Interviewer: The target is a rhodanese-like domain-containing protein from Pseudomonadota.

Target sequence: MGKALLDRARQRAQLFDVNFAGLVYPSEAWSLFRSGLAALIDVRTSEERKYVGRVPDTQHVPWRAGSNMAINPKFLQQIKGIAPKEAVVLLLSRSGGRSTEATEALAKAGYENAFSVLEGFEGELDNHQQRGTYNGWRYSKLPWIQD

Starting minibinder sequence: HSYPVDIGLLMVRIAVKVKRKYPNSPYLKELVVKEIRKKLGKKMKKVVEVFKNKELREEALDYLKKKKALKDPSMQINFQIVMDFIEELKNE

Backbone model:
Amino acid sequence: MGKALLDRARQRAQLFDVNFAGLVYPSEAWSLFRSGLAALIDVRTSEERKYVGRVPDTQHVPWRAGSNMAINPKFLQQIKGIAPKEAVVLLLSRSGGRSTEATEALAKAGYENAFSVLEGFEGELDNHQQRGTYNGWRYSKLPWIQD
Amino acid sequence: HSYPVDIGLLMVRIAVKVKRKYPNSPYLKELVVKEIRKKLGKKMKKVVEVFKNKELREEALDYLKKKKALKDPSMQINFQIVMDFIEELKNE
């Protein structure tokens, strides 16, 4: 089960032309995380977790923060504090953009089992500039909470 | 998801971006197909091989048809364009 999911996720690296282990859809990420086979790390801002919502029991290491959304200079240090380089880690962002950037950074630092979560927490923009209408963690009816 | 479904969903994501850029274009299908071919580049040869295989093509089309049925009419166009393109690839 989990090995097959990870094998499929690795095959996506070529299709999506990325420089890291691969990509998973939200339902696959939940399955791996809930099964204890992967760490699920939210790389969104603290404000997004508070005001938009979050996945229960995830770890949080923002990739970008502050009013200018500058890259978090402690990102790699903070990841090393919660996951060894051998760990399977899944990175979750708003719609897949930031998690793809962050996953590439982890791969360059020696994380050979880092994956980006496609679609993200809120989903990608639809034809009407709205999120959550055709893909994403919440659209997929996966568990989430908010304050 | 299987490889043909992954390709189909990637094409839908591209179609949505093109629709947002050219929301009222009468040439939407042509613009979407052009962008798909551009984004896939050299991978198009393999993609054509995948969709010439009837079982793989039908797997992708069946999945996209189900997802299309769950969307409002404004989003269905993106799925339909991709499904039509996949059907055309069997003859390329």

Designer: All structures and binding effects here are computed estimates that only experiments could confirm.

Interviewer: The first variant is Asp6Phe+Lys17His. Binder Asp6 forms salt bridges with target Arg8 and Arg12 and a hydrogen bond with Tyr25, while binder Lys17 grazes target Glu124. Does the pair do anything to predicted binding?

Designer: Yes, it weakens it greatly. No reliable bound arrangement emerges. Removing a negative charge beside two arginines is a plausible cause, though either mutation could contribute.

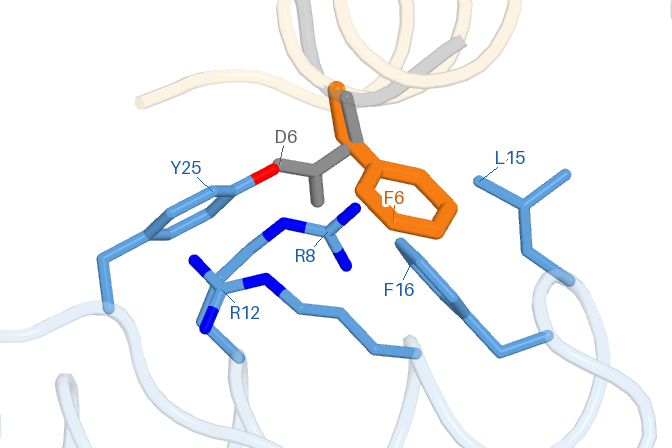
Asp6Phe, overlaid on the earlier design's pose, with the old side chain gray, the new one orange, and target residues including Arg8, Arg12 and Tyr25 blue. Throughout, dashed lines are the polar contacts of just the one model drawn; a bond that most other predictions lack is treated as absent in the text.

Interviewer: Binder Ser74 hydrogen-bonds to target His128 and, through its backbone, Asn127. Imagine changing the template, our best design so far, only by Ser74Thr. How would affinity compare?

Designer: Predicted affinity is comparable. Threonine makes the same contacts, probably because it keeps a small side chain with a hydroxyl. The starting design remains the template.

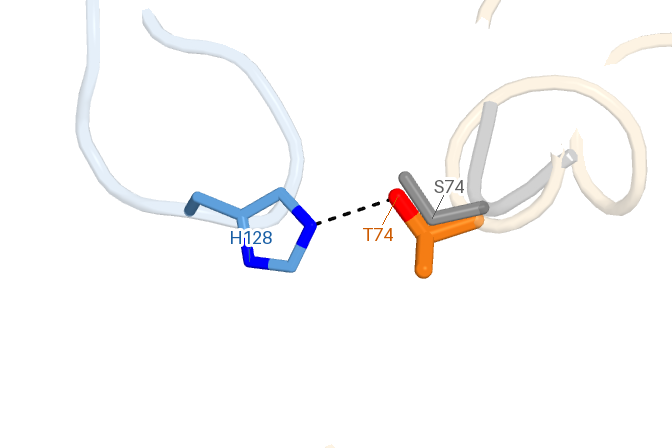
Ser74Thr beside target His128.

Interviewer: Val16, in the binder's first helix, rests against target Asp126 and Tyr134. Is binding worse or better with Val16His?

Designer: Worse, by prediction. Histidine hydrogen-bonds to target Asn127 and the Leu125 backbone but leaves Tyr134, and binder Arg13 and Arg20 lose some packing. The larger, polar ring may unsettle a snug patch.

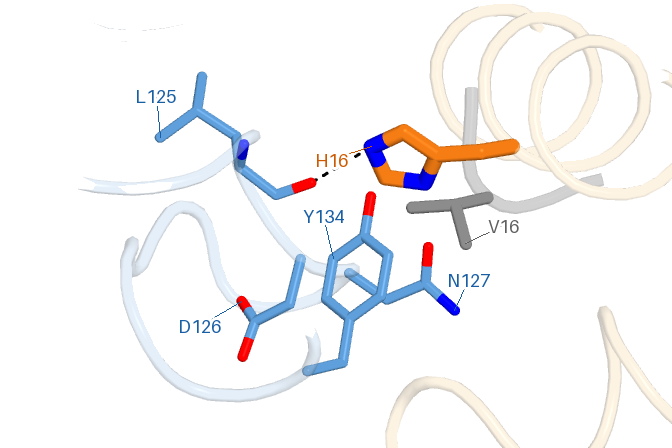
Val16His among target Leu125, Asp126, Asn127 and Tyr134.

Interviewer: Binder Tyr3 and Lys43 both touch target Leu15, and Tyr3 also meets target Arg8. Should I expect Tyr3Phe+Lys43Ile to boost binding?

Designer: No, expect no real change. Phe3 loses Arg8 and Ile43 adds target Gln14. Both still cover Leu15, which suggests that nonpolar contact suffices here. Neither is carried forward.

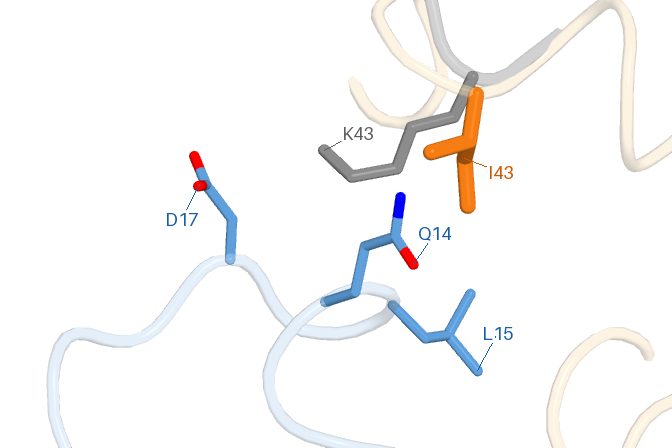
Lys43Ile near target Gln14, Leu15 and Asp17.

Interviewer: Binder Leu10 nestles against target Leu15 and Phe16, and binder Val16 against target Asp126 and Tyr134. Can Leu10Ser+Val16Asn be regarded as beneficial?

Designer: No, it is predicted to be highly detrimental. The binder has no dependable placement. Making two hydrophobic contacts polar probably undermines the first helix's binding face, but their shares can't be separated.

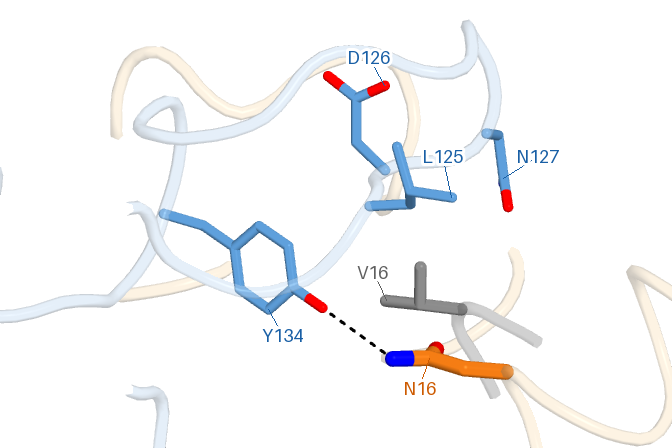
Val16Asn with target Leu125, Asp126, Asn127 and Tyr134.

Interviewer: Binder His1 lies against target Tyr25, its backbone hydrogen-bonding to Arg8 and Glu28. Binder Met83 has no lasting target contact. Say whether His1Met+Met83Glu raises predicted binding.

Designer: It does, and both mutations enter the template. Met1 keeps those contacts and adds a backbone hydrogen bond to target Arg12, while Glu83 stays off the interface. The terminus may sit better, though Glu83 could help indirectly.

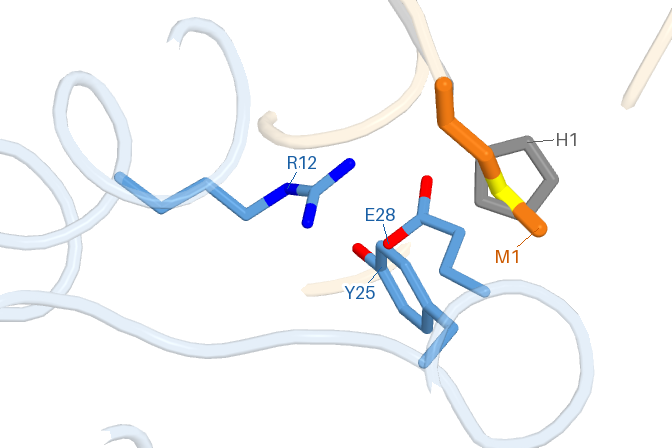
His1Met beside target Arg12, Tyr25 and Glu28.

Interviewer: Met75, in the binder's fifth helix, fits against target Asp126, Asn127 and Tyr134. Does Met75Arg affect binding at all?

Designer: Yes, it weakens modelled binding. Arginine forms a salt bridge with target Asp126, touches His128 and hydrogen-bonds to Gln130, but methionine's packing is gone. The polar links apparently don't repay that loss.

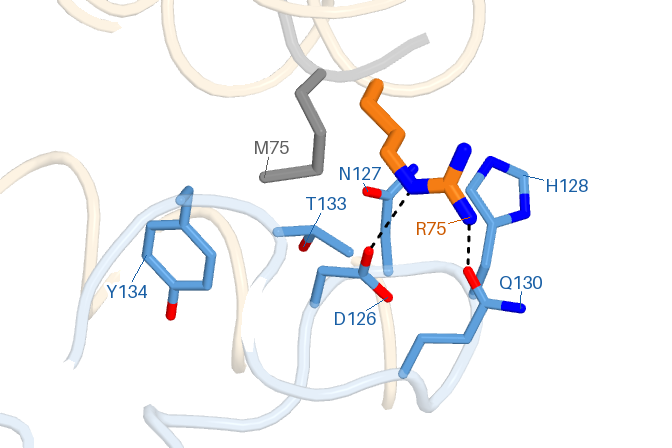
Met75Arg with target Asp126, His128, Gln130 and Tyr134.

Interviewer: Suppose the template carries Met1Asp+Met75Thr, replacing the methionine on target Tyr25 and the one on target Asp126, Asn127 and Tyr134. How would affinity compare?

Designer: Predicted affinity is much lower. Asp1 loses Tyr25 and the backbone bond to target Arg12, and Thr75 retains only Tyr134. Both shorter side chains cover less of the target, so both may contribute.

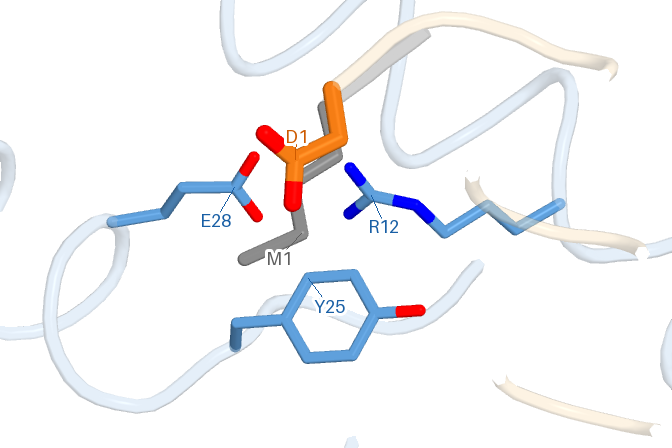
Met1Asp near target Arg12, Tyr25 and Glu28.

Interviewer: Binder Arg13 forms a salt bridge with target Glu124. Is binding worse or better with Arg13Tyr?

Designer: Neither; the prediction is about level, so Arg13 stays. Tyrosine instead leans on target Phe16 and hydrogen-bonds to Glu119. Those contacts may offset the lost bridge.

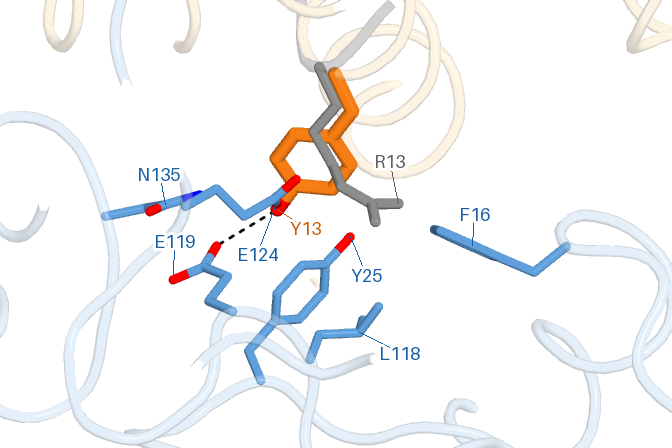
Arg13Tyr among target Phe16, Glu119 and Glu124.

Interviewer: Binder Asp6 engages target Arg8, Arg12 and Tyr25, while Leu40, in the binder's second helix, brushes target Leu15. Should I expect a boost from Asp6Ser+Leu40Gly?

Designer: No, expect a steep decline. The modelled complex is too uncertain to read contacts from. Serine lacks the charge that pairs with the arginines, and glycine may destabilize its helix.

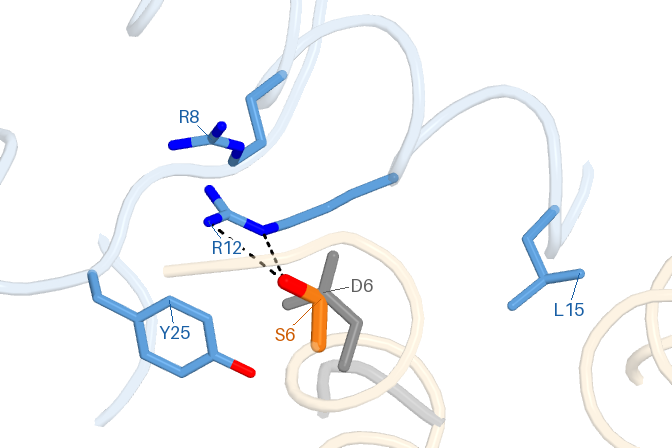
Asp6Ser with target Arg8, Arg12, Leu15 and Tyr25.

Interviewer: Binder Leu9 presses on target Tyr25, and binder Asn78 hydrogen-bonds to target Asn127. Is Leu9Ser+Asn78Tyr beneficial?

Designer: No, it is computed to be very harmful. Tyr78 still bonds to Asn127, but Ser9 scarcely reaches Tyr25, and binder Asp6 loses its hydrogen bond to that tyrosine. I suspect lost support around Tyr25, although the bulk of Tyr78 could also matter.

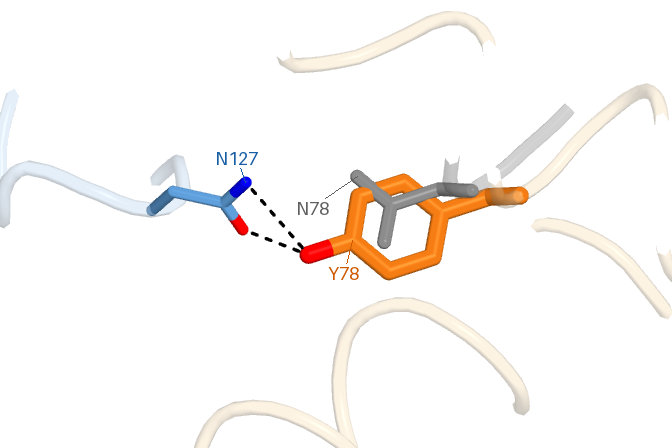
Asn78Tyr beside target Asn127.

Interviewer: Take Asp6His alone, at the binder position that bridges target Arg8 and Arg12. Say whether it raises binding.

Designer: It doesn't; predicted binding falls sharply. Histidine touches target Arg12, Phe16 and Tyr25 and keeps the Tyr25 hydrogen bond, but the salt bridges vanish. That points to charge as aspartate's key contribution.

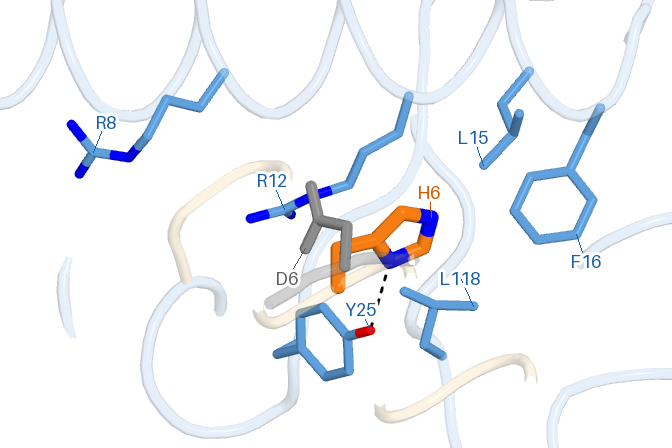
Asp6His among target Arg8, Arg12, Phe16 and Tyr25.

Interviewer: Binder Leu9 covers target Tyr25, and binder Met75 covers target Asp126, Asn127 and Tyr134. Does Leu9Gly+Met75Lys do anything to binding?

Designer: Yes, it is predicted to weaken it severely. Gly9 loses Tyr25, and Lys75 trades methionine's packing for a salt bridge to target Asp126 and contact with His128. Lysine echoes the arginine variant, and stripping the side chain from position 9 probably adds to the cost.

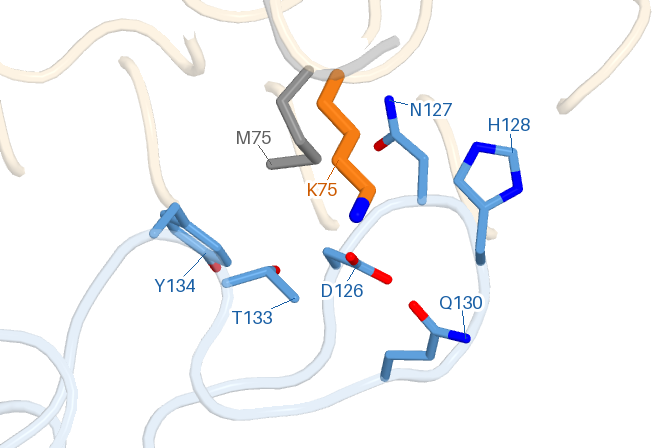
Met75Lys with target Asp126, Asn127, His128 and Tyr134.

Interviewer: Imagine that only Asp6Gln differs, putting an amide where the binder's acid meets target Arg8, Arg12 and Tyr25. How would affinity compare?

Designer: It is predicted to be far below the template's. No trustworthy binding geometry appears. Glutamine can hydrogen-bond but is neutral and longer, which again suggests that this site needs a compact negative group.

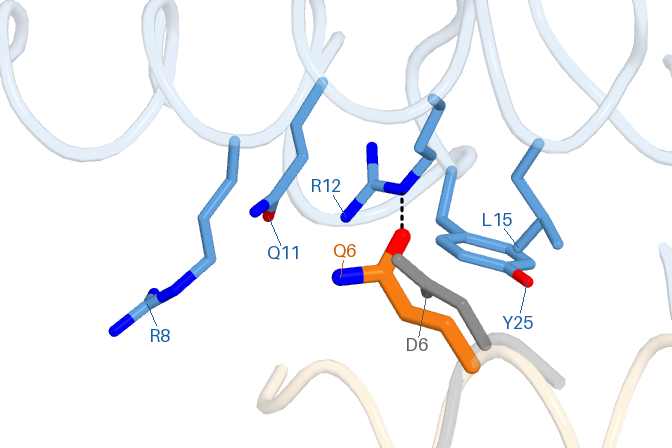
Asp6Gln near target Arg8, Arg12 and Tyr25.

Interviewer: Binder Lys19 lies along target Asn127, and binder Leu28 has no persistent target contact. Is binding worse or better with Lys19Tyr+Leu28Ile?

Designer: Neither, in the prediction, and the template stands. Tyr19 also lies on Asn127, and Ile28 stays clear of the target. The Asn127 contact seems not to need lysine's charge.

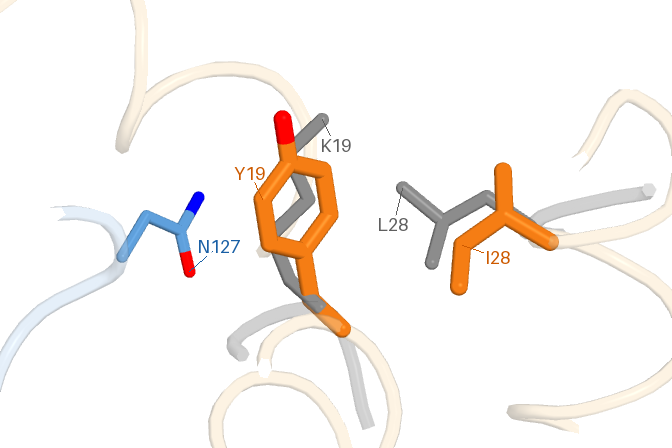
Lys19Tyr+Leu28Ile with target Asn127.

Interviewer: Lys71, in a binder loop, touches target Tyr134 and hydrogen-bonds to Tyr139. Binder Asn78 bonds to target Asn127. Should I expect Lys71Gln+Asn78Ser to boost binding?

Designer: Yes, a boost is predicted, and both join the template. Gln71 only skims the target, while Ser78 keeps the Asn127 bond. Binder Arg20, Asp72 and Ser74 gain hydrogen bonds to the target's Leu125 backbone, His128 and Asn127, respectively, though Arg20 loses some packing and Ser74 its His128 bond. The pair may let the binder settle better against this target loop.

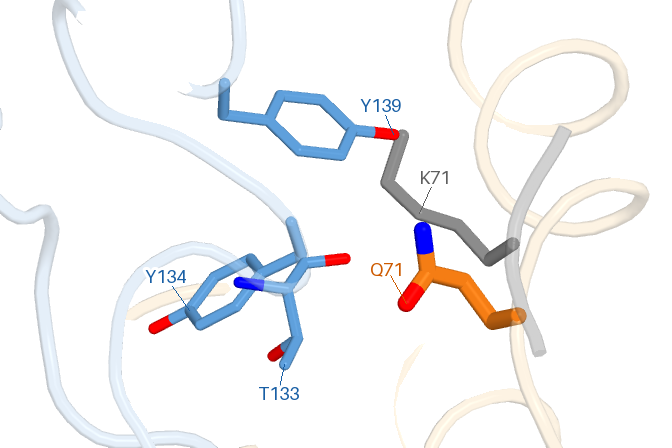
Lys71Gln beside target Thr133, Tyr134 and Tyr139.

Interviewer: Binder Ile7 sits on target Leu15, and binder Met75 on target Asp126, Asn127 and Tyr134. Can Ile7Ser+Met75Tyr be considered beneficial?

Designer: No, the predicted harm is large. Ser7 hardly reaches Leu15. Tyr75 hydrogen-bonds to target Asp126 and touches Thr133 but leaves Asn127 and Tyr134, and binder Asp72, Ser74 and Ser78 lose hydrogen bonds. Both patches probably suffer.

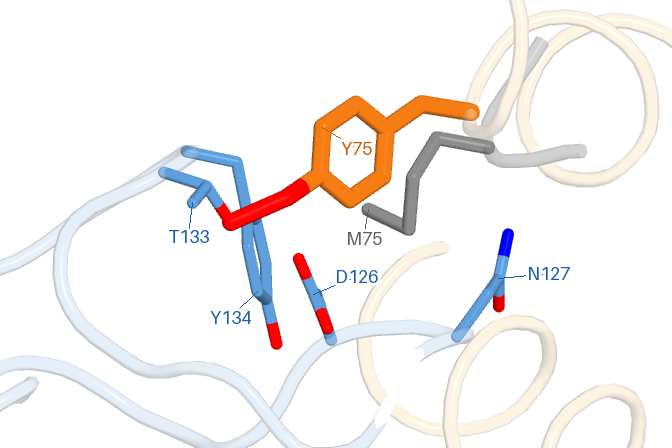
Met75Tyr among target Asp126, Asn127, Thr133 and Tyr134.

Interviewer: Binder Ser2 grazes target Arg8, and binder Arg13 pairs with target Glu124. Say whether Ser2Asp+Arg13Leu raises binding.

Designer: It doesn't; it lowers computed binding. Asp2 gains a salt bridge to Arg8, while Leu13 touches target Glu124 and Tyr134 without one. Tyrosine at 13 was tolerated, so the missing bridge alone is a poor explanation. Leucine's inability to form a replacement hydrogen bond may matter, or Asp2 may be responsible.

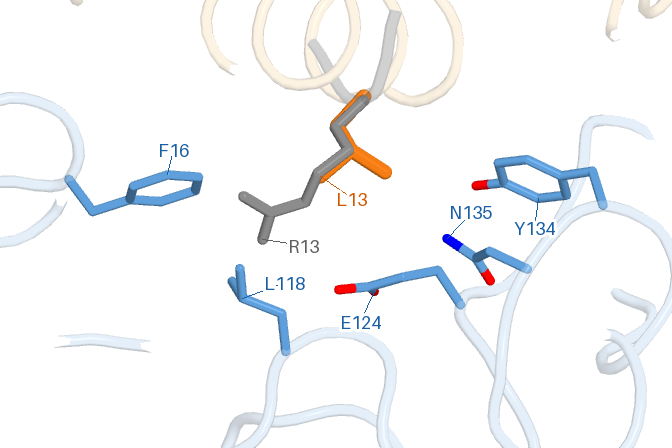
Arg13Leu near target Phe16, Glu124 and Tyr134.

Interviewer: Tyr27, in a binder loop, makes no consistent contact with the target. Does Tyr27Asn do anything to binding at all?

Designer: Yes, it strengthens predicted binding, so this variant becomes the template. Asn27 makes no consistent contact either, so the contacts don't explain the gain.

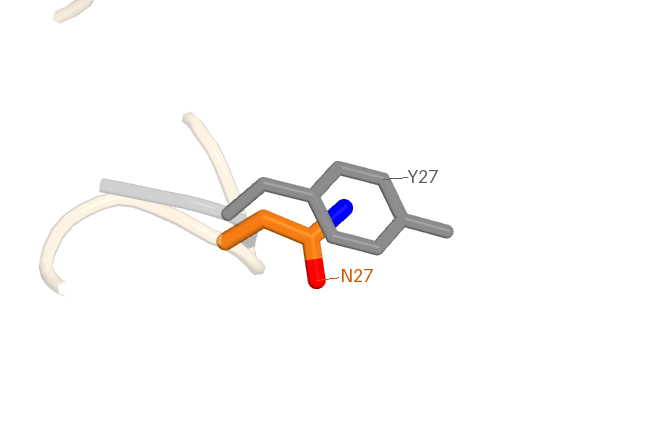
Tyr27Asn, with no target residue close enough to draw.

Interviewer: Which design is best overall?

Designer: The one carrying His1Met+Tyr27Asn+Lys71Gln+Asn78Ser+Met83Glu, which is predicted to bind far better than the start.

Its sequence is: MSYPVDIGLLMVRIAVKVKRKYPNSPNLKELVVKEIRKKLGKKMKKVVEVFKNKELREEALDYLKKKKALQDPSMQISFQIVEDFIEELKNE

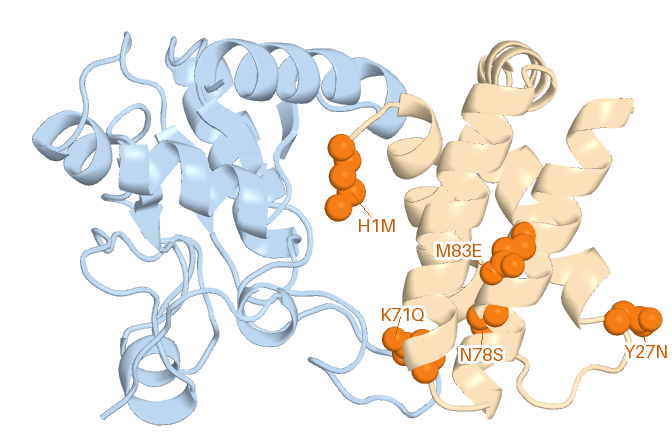
The final complex, with the target pale blue, the binder pale orange, and side chains that differ from the start as orange spheres.

Interviewer: What does this target want from a binder?

Designer: Most clearly, the predictions favor aspartate at binder position 6, facing target Arg12 and Tyr25 with Arg8 nearby. Around it they favor hydrophobic side chains at 7, 9 and 10, covering target Leu15, Phe16 and Tyr25, although that evidence comes from paired mutations. Binder Met1 adds packing on Tyr25 and backbone hydrogen bonds.

Against the target's loop residues Asp126, Asn127 and Tyr134, they favor nonpolar Val16 and Met75 on the binder, with small hydrogen-bonding residues at 74 and 78. Binder positions 3, 19 and 43 tolerate substitutes that preserve packing, and 13 accepts arginine or tyrosine. Positions off the interface, such as 27, can matter too.

The predictions argue against neutralizing position 6, shrinking the first helix's hydrophobic residues, or trading the packing at 16 and 75 for new hydrogen bonds or salt bridges.